Notebook: nanobody variants against a PNPOx-like domain protein from Leminorella

The target is the pyridoxamine 5'-phosphate oxidase-like domain-containing protein from Leminorella; the sequence used may be one domain of it. The binder is a nanobody of 115 residues. Both the structures and the effects on binding described here are computed estimates, and no experiment has tested them.

Target sequence: MSYLDDFHRLMDTQKEIALATCLNDEPNVRIVNFYYSQESPGVLWFATFSDNVKVAEFEKNDRVAFTTVPYGDTEHVRAARAKVKKSALPLSALQDAFIDKIPGYADIITMAGEALALYEIHFSQASVVLDAERMGNISL

Starting nanobody: QVQLQESGGGLVQPGGSLRLSCAASGSISSIDFMGWYRQPPGKQREWVATIGQSEEERYADSVKGRFAISRDNAKNTVYLQMNDLKPEDTAVYYCNALKGAPLSWGQGTQVTVSS

Computed backbone of the complex, before any changes:
């Protein structure tokens, strides 16, 4: 059973992830907007402020996990063994993609200016959950 | 969502000063950026100023040198000091905050600069 099409649909339509970090055995979690492209399998982008607590956390421990926020029901994607790093791309390289996907994102870019930095979450496997009876793993 | 309440608007003569306050309904230490937008009569809302967690400040060109943004984390409040006010500064001023997404907005406070 292949869930790859469902994965791409959910990554295209869902706008947020809950991003989990851990430092010194203390977990933390927050919601961020994200972008995902089928042209870059297993790479999810988000932007955040370089002086933010989450950046300090994952610069010390790059092991992260995420779940997307469900769209109208139980559907979501999660990755439990992911790695985060600062992107070599500037946010300007992807800002139109974020603006097109996420209503109001242009105001975030205006407010933040150059303080937003682009990060990548790399994952090779994901769980796709449609409901209690339809779920599966995919490899990327 | 953080709740935001602006205060300090009013009527002022050209060349005068006003200080706007934006009180948040919780700790602002977890808020990525806070800022001010304004909506002049009959015009689209426009960005005015932003302040980050490390107190880095950014300003629209039209207000640089006249306006100053600041934050007081102990009071969970952001301020906009507006000096040398001009008639074109007349607008409803909105505070906003970015704590992840989406942006939280206040209800606005009217500033009128008129002789």

In the starting model, the nanobody sits over a target helix that includes D107, I108, T110, M111 and A112, and reaches nearby strand and loop residues. The centre of the contact is greasy. From CDR1, F33 lies against F49, A112 and A115 of the target, while D32 touches F49 and hydrogen-bonds to N52. From CDR3, L98 rests on F49 and I108, L103 covers D107, I108 and M111, and N96 touches M111. Polar contacts surround this core. Framework Y37 hydrogen-bonds to D107, both side chain and backbone, and R45 forms a salt bridge with the same residue. T50 and R58 in CDR2 hydrogen-bond to the backbone of the helix, at M111 for T50 and at T110 and M111 for R58. S54 hydrogen-bonds to D51, and E56 sits close to that same aspartate, acid near acid. W47 covers T110. This design is the first template.

1. The first mutation is L103F, in CDR3. L103 is a medium-sized greasy side chain resting on D107, I108 and M111 of the target helix, and phenylalanine keeps the greasy character but adds bulk and an aromatic ring. The modelled interface deteriorates badly, and the template stays as it is. The model finds no reliable placement for this variant, so there are no new contacts to read. The larger ring may simply not fit the space that leucine fills.

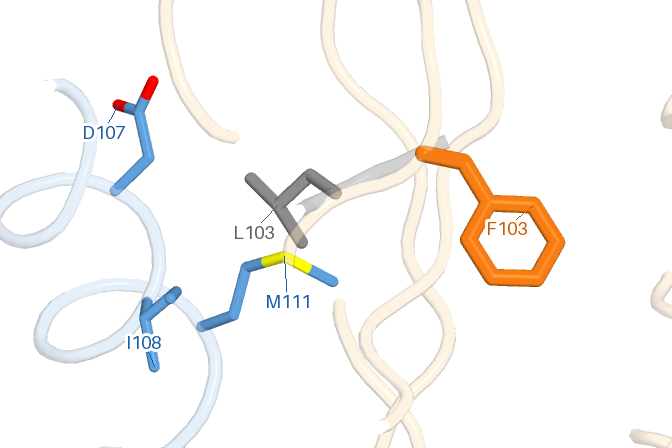
L103F laid onto the earlier design's pose, with the old side chain in gray, the new one in orange and target residues D107, I108 and M111 in blue. Each close-up shows one of several predicted models, with close polar atoms joined by dashes; a bond that most other predictions lack is treated as absent in the text.

2. The same position now takes L103I, a swap between two greasy side chains of equal size but different branching. The leucine's partners are again D107, I108 and M111. By the model, this variant is about as likely to bind as the template, which is kept. I103 touches the same three target residues, and L98 gains contact with M111. Hydrogen bonds disappear elsewhere: D32 to N52, S54 to D51, and Y37 to the backbone of D107. A similar greasy surface at 103 probably explains why so little changes overall.

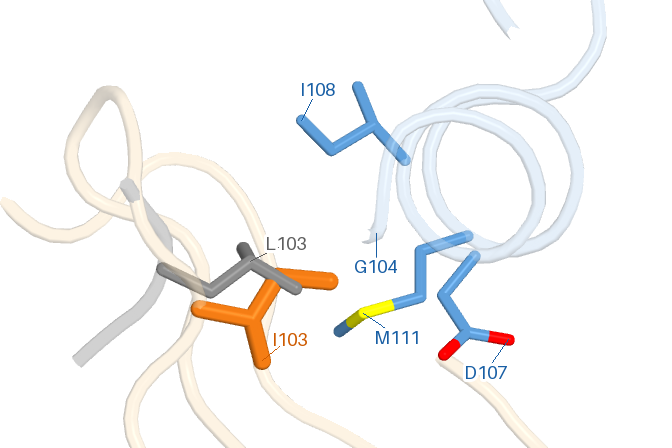
L103I, with target residues G104, D107, I108 and M111.

3. In CDR2, S54D replaces a small neutral residue with an acid. S54 hydrogen-bonds to D51 of the target. The variant is less likely to bind, by the model, and the template is unchanged. No dependable pose emerges for D54. A plausible reason is charge: an aspartate here would bring a second negative group towards D51, where the serine could share a hydrogen bond.

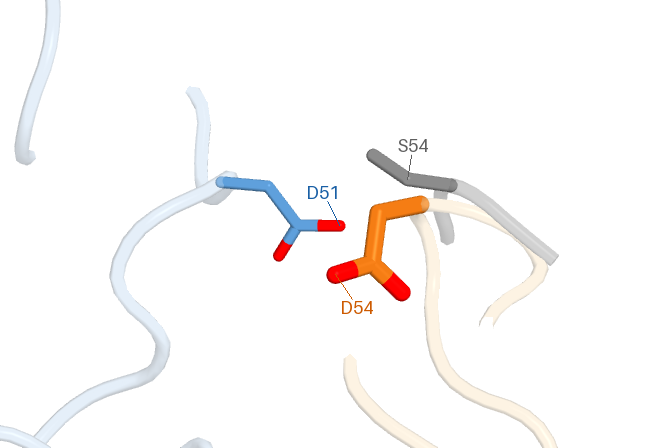
S54D laid onto the earlier design's pose, with target residue D51.

4. D32L, in CDR1, exchanges an acid for a greasy side chain. D32 touches F49 and hydrogen-bonds to N52 on the target. The mutation is expected to hurt binding, and the template carries on without it. The model does not settle on a trustworthy arrangement. Leucine could still offer grease to F49 but cannot hydrogen-bond to N52 through its side chain, which may be part of the cost.

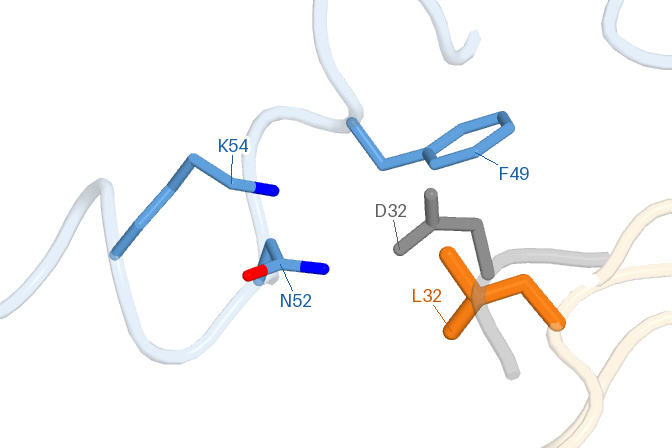
D32L, with target residues F49, N52 and K54.

5. G35S adds a small polar side chain at a CDR1 position that has none. G35 lies near M111 of the target and makes only slight contact with it. The predicted effect is a severe loss, so glycine remains in the template. With no firm pose for the variant, the cause stays uncertain, but there may be little room for any side chain at this spot.

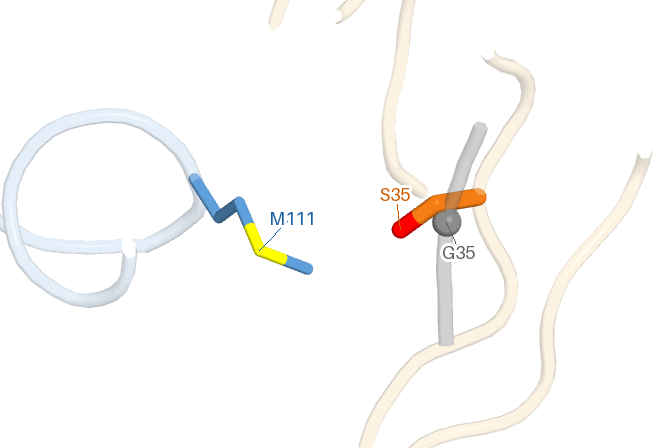
G35S, with target residue M111.

6. Attention returns to CDR3 with L103K, which puts a long, positively charged side chain where L103 covers D107, I108 and M111. The surroundings are mixed: D107 is acidic and could attract a lysine, whereas I108 and M111 are greasy. The modelled interface becomes much worse, and L103 is retained. The variant has no convincing pose, so no salt bridge to D107 can be claimed. The likely problem is placing a charge against the greasy part of the helix.

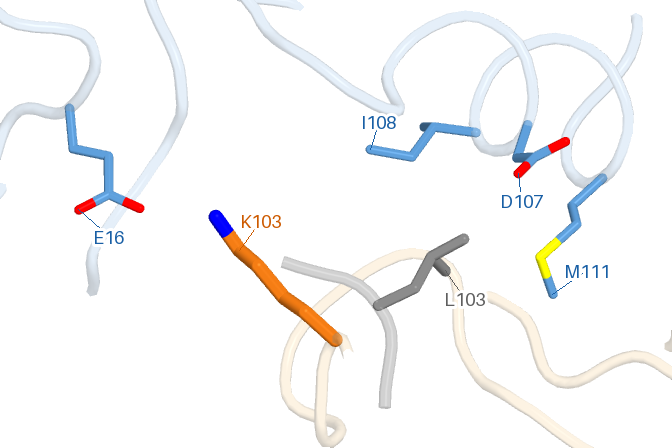
L103K laid onto the earlier design's pose, with target residues E16, D107, I108 and M111.

7. E56N, in CDR2, removes a negative charge while keeping a polar side chain. E56 sits close to D51 of the target, and two acids so near each other should repel. By the model, the variant is far less likely to bind, and E56 stays in the template. The predicted pose is too uncertain to interpret. Relief of the repulsion does not translate into a gain, and the listed contacts do not explain why.

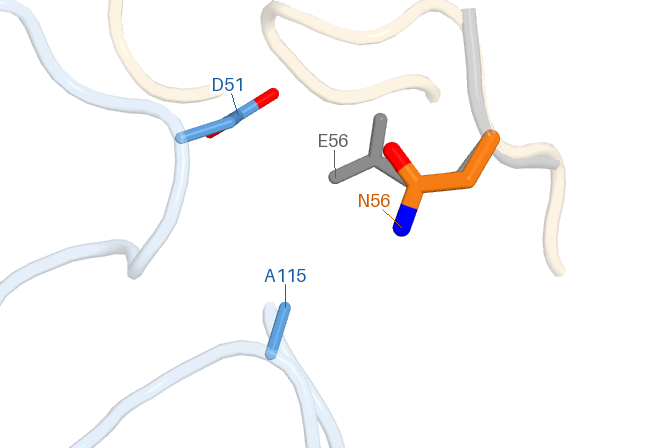
E56N laid onto the earlier design's pose, with target residues D51 and A115.

8. L103D tests an acid at the CDR3 position that rests on D107, I108 and M111. It is expected to hurt binding severely, and the template again keeps its leucine. The model offers no confident placement. An aspartate would set a negative charge beside the target's own D107 and give up the greasy cover over I108 and M111, and either could contribute.

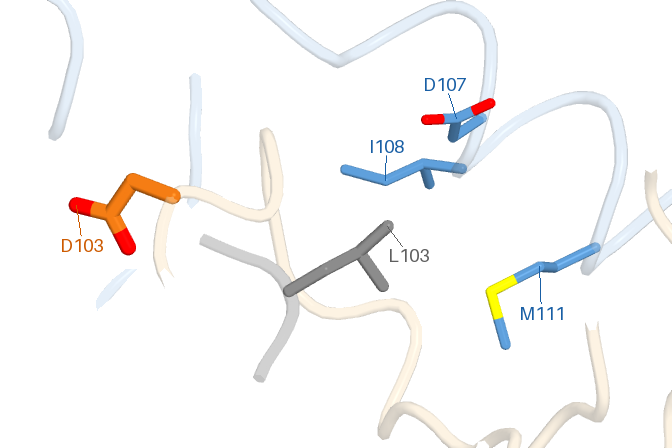
L103D laid onto the earlier design's pose, with target residues D107, I108 and M111.

9. P102R changes the CDR3 neighbour of L103. P102 has only a marginal contact with E16, an acid on a target strand, and arginine brings length and a positive charge. The modelled interface improves greatly, and P102R becomes the new template. R102 forms a salt bridge with E16 and hydrogen-bonds to Y71. Next to it, A101 now lies against E16, I31 and V32, while L103 no longer touches M111. Opposite charges at 102 and E16 are the most likely source of the gain.

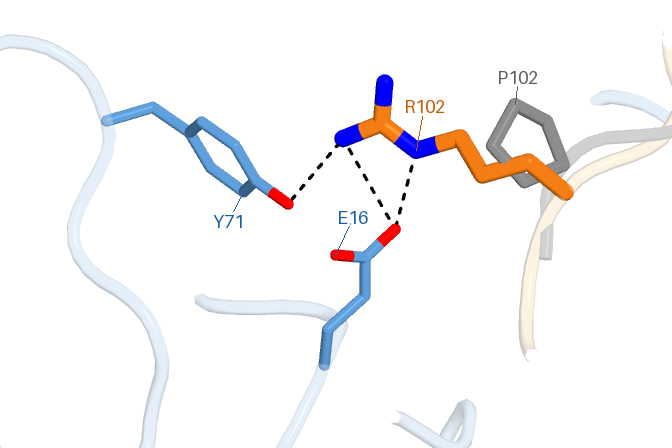
P102R, with target residues E16 and Y71.

10. On this template, F33L trims an aromatic side chain in CDR1 to a smaller greasy one. F33 now rests on F49 and M111 of the target. The variant is more likely to bind, by the model, a clear step up, and it becomes the template, carrying P102R/F33L. L33 keeps F49 and M111 and adds A112. Two contacts vanish elsewhere, A101 with N33 and L103 with D107. The smaller side chain may suit this greasy pocket better than the ring.

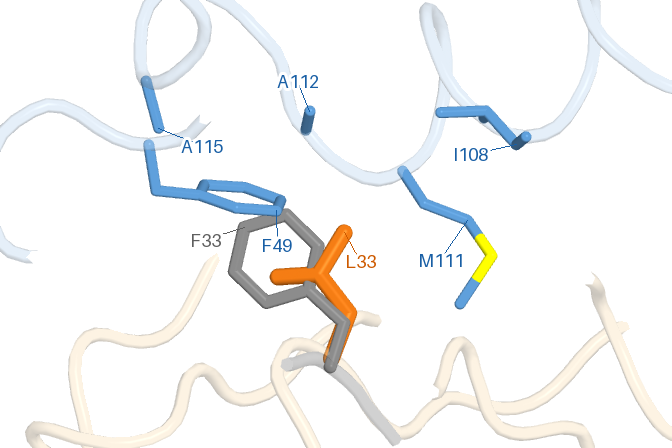
F33L, with target residues F49, I108, M111, A112 and A115.

11. G35P revisits the CDR1 glycine that lies near M111, this time with a rigid ring in place of serine's small polar group. The prediction is strongly unfavourable, and the template keeps G35. Once more, no reliable pose appears. Serine and proline differ in polarity and shape but both add bulk, which fits the idea that space is tight here; proline's stiffness may add to the trouble.

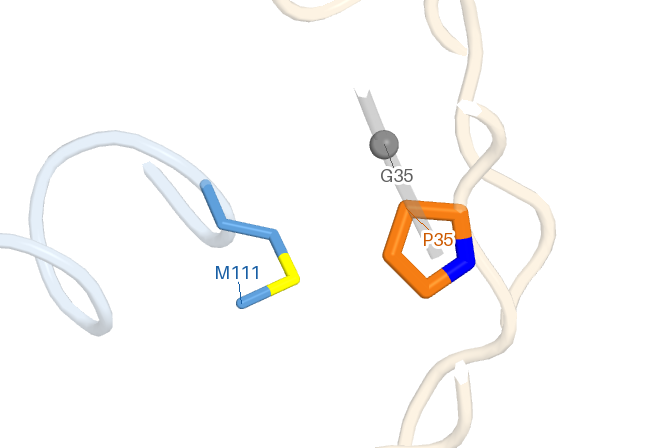
G35P, with target residue M111.

12. G100S adds a small hydroxyl-bearing side chain in CDR3, close to the strand that holds I31. G100 itself only grazes I31. The modelled interface is essentially unchanged, and the template stands. S100 makes faint contact with E16 and I31 but no listed hydrogen bond, so the added group seems to be tolerated without earning anything.

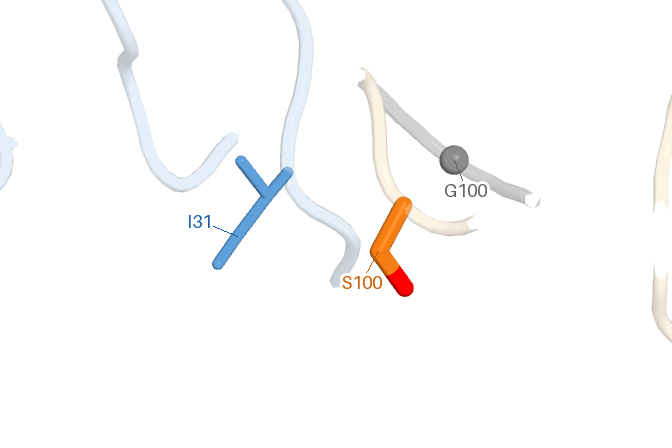
G100S, with target residue I31.

13. L98I swaps one greasy side chain for another of the same size in CDR3. L98 covers F49 and I108 of the target. The mutation is expected to hurt binding badly, and L98 remains. Yet I98 touches the same two residues, and S54 gains contact with D51, including a hydrogen bond from its backbone. L103 does lose its contact with I108, but the contacts as a whole do not account for so large a drop. The different branching of isoleucine may matter here, though that is only a guess.

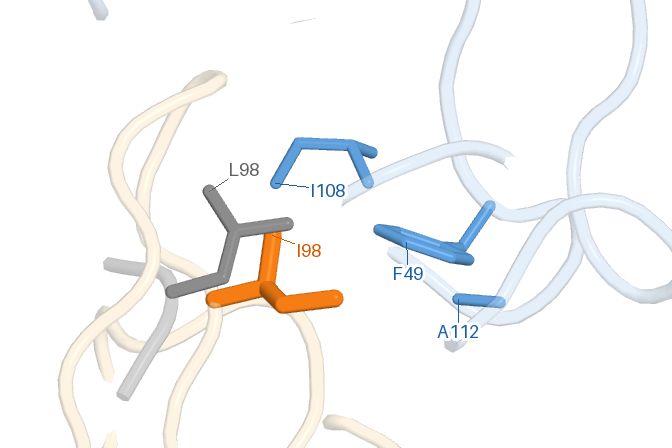
L98I, with target residues F49, I108 and A112.

14. R102V takes the arginine introduced at CDR3 position 102 and replaces it with a short greasy side chain. R102 holds the salt bridge to E16 and the hydrogen bond to Y71. The variant is less likely to bind, by the model, so the arginine is kept. V102 makes no steady contact with the target, and A101 loses I31 while L103 loses I108. Valine has no charge to offer E16, which is consistent with the earlier gain from arginine.

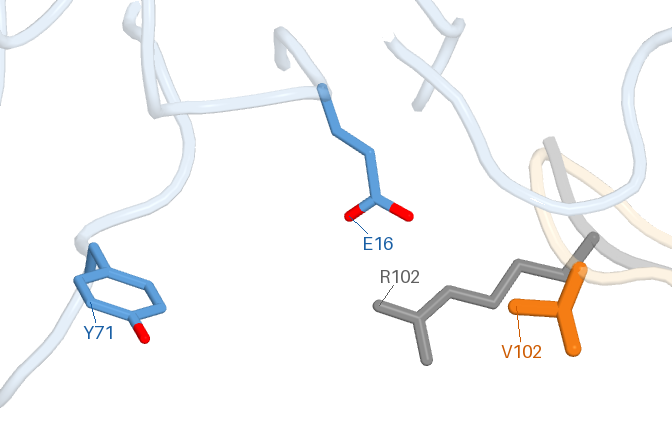
R102V, with target residues E16 and Y71.

15. L33I alters only the branching of the greasy side chain in CDR1. L33 rests on F49, M111 and A112. The predicted binding is level with the template's, which therefore remains in place. I33 keeps all three contacts, and L103 regains D107. Both side chains appear to supply a similar greasy surface of similar size.

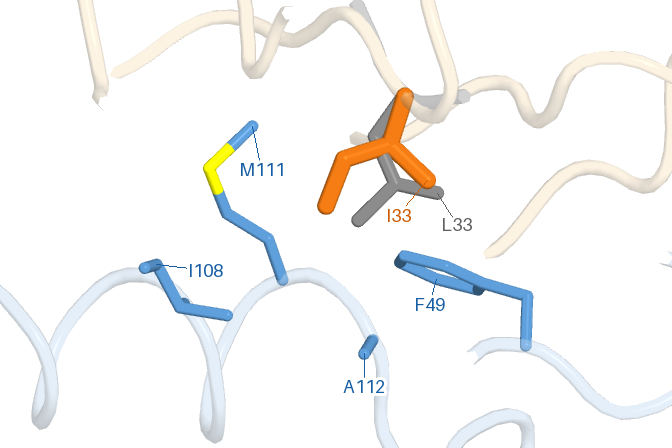
L33I, with target residues F49, I108, M111 and A112.

The best design overall is the one carrying P102R/F33L, predicted to be far better than the starting nanobody.

Final nanobody: QVQLQESGGGLVQPGGSLRLSCAASGSISSIDLMGWYRQPPGKQREWVATIGQSEEERYADSVKGRFAISRDNAKNTVYLQMNDLKPEDTAVYYCNALKGARLSWGQGTQVTVSS

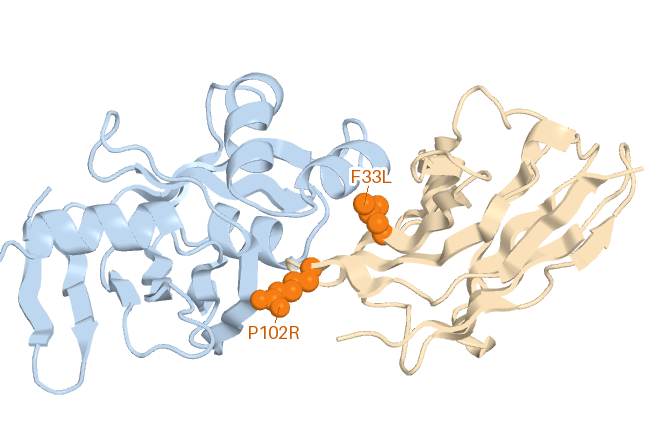
The whole final complex, with the target in pale blue, the binder in pale orange, and the side chains that differ from the start, L33 and R102, as orange spheres.

The predictions favor a binder with a greasy centre and well-placed polar contacts around it. The centre faces F49, I108, M111 and A112 of the target. Position 33 does best with a medium-sized greasy side chain, leucine or isoleucine, ahead of phenylalanine. Position 103 also accepts leucine or isoleucine, while phenylalanine, lysine and aspartate all fare far worse. Position 98 is more particular: leucine is strongly preferred to isoleucine, for reasons the contacts leave open.

Beyond the centre, the target's acids set the terms. E16 rewards a positive charge, and arginine at 102 is favored over both proline and valine. Near D51, serine at 54 is preferred to aspartate, but the cost of replacing E56 warns against assuming that every nearby acid should go. D32 is best left in place rather than made greasy, although its hydrogen bond to N52 is absent from the final model. Y37, T50 and R58 hydrogen-bond to the helix in both the first and last models; none was varied, so their importance is inferred from contacts alone. Finally, G35 is best kept as glycine, since both side chains tried there are predicted to be very costly, whereas G100 can take a serine with little effect.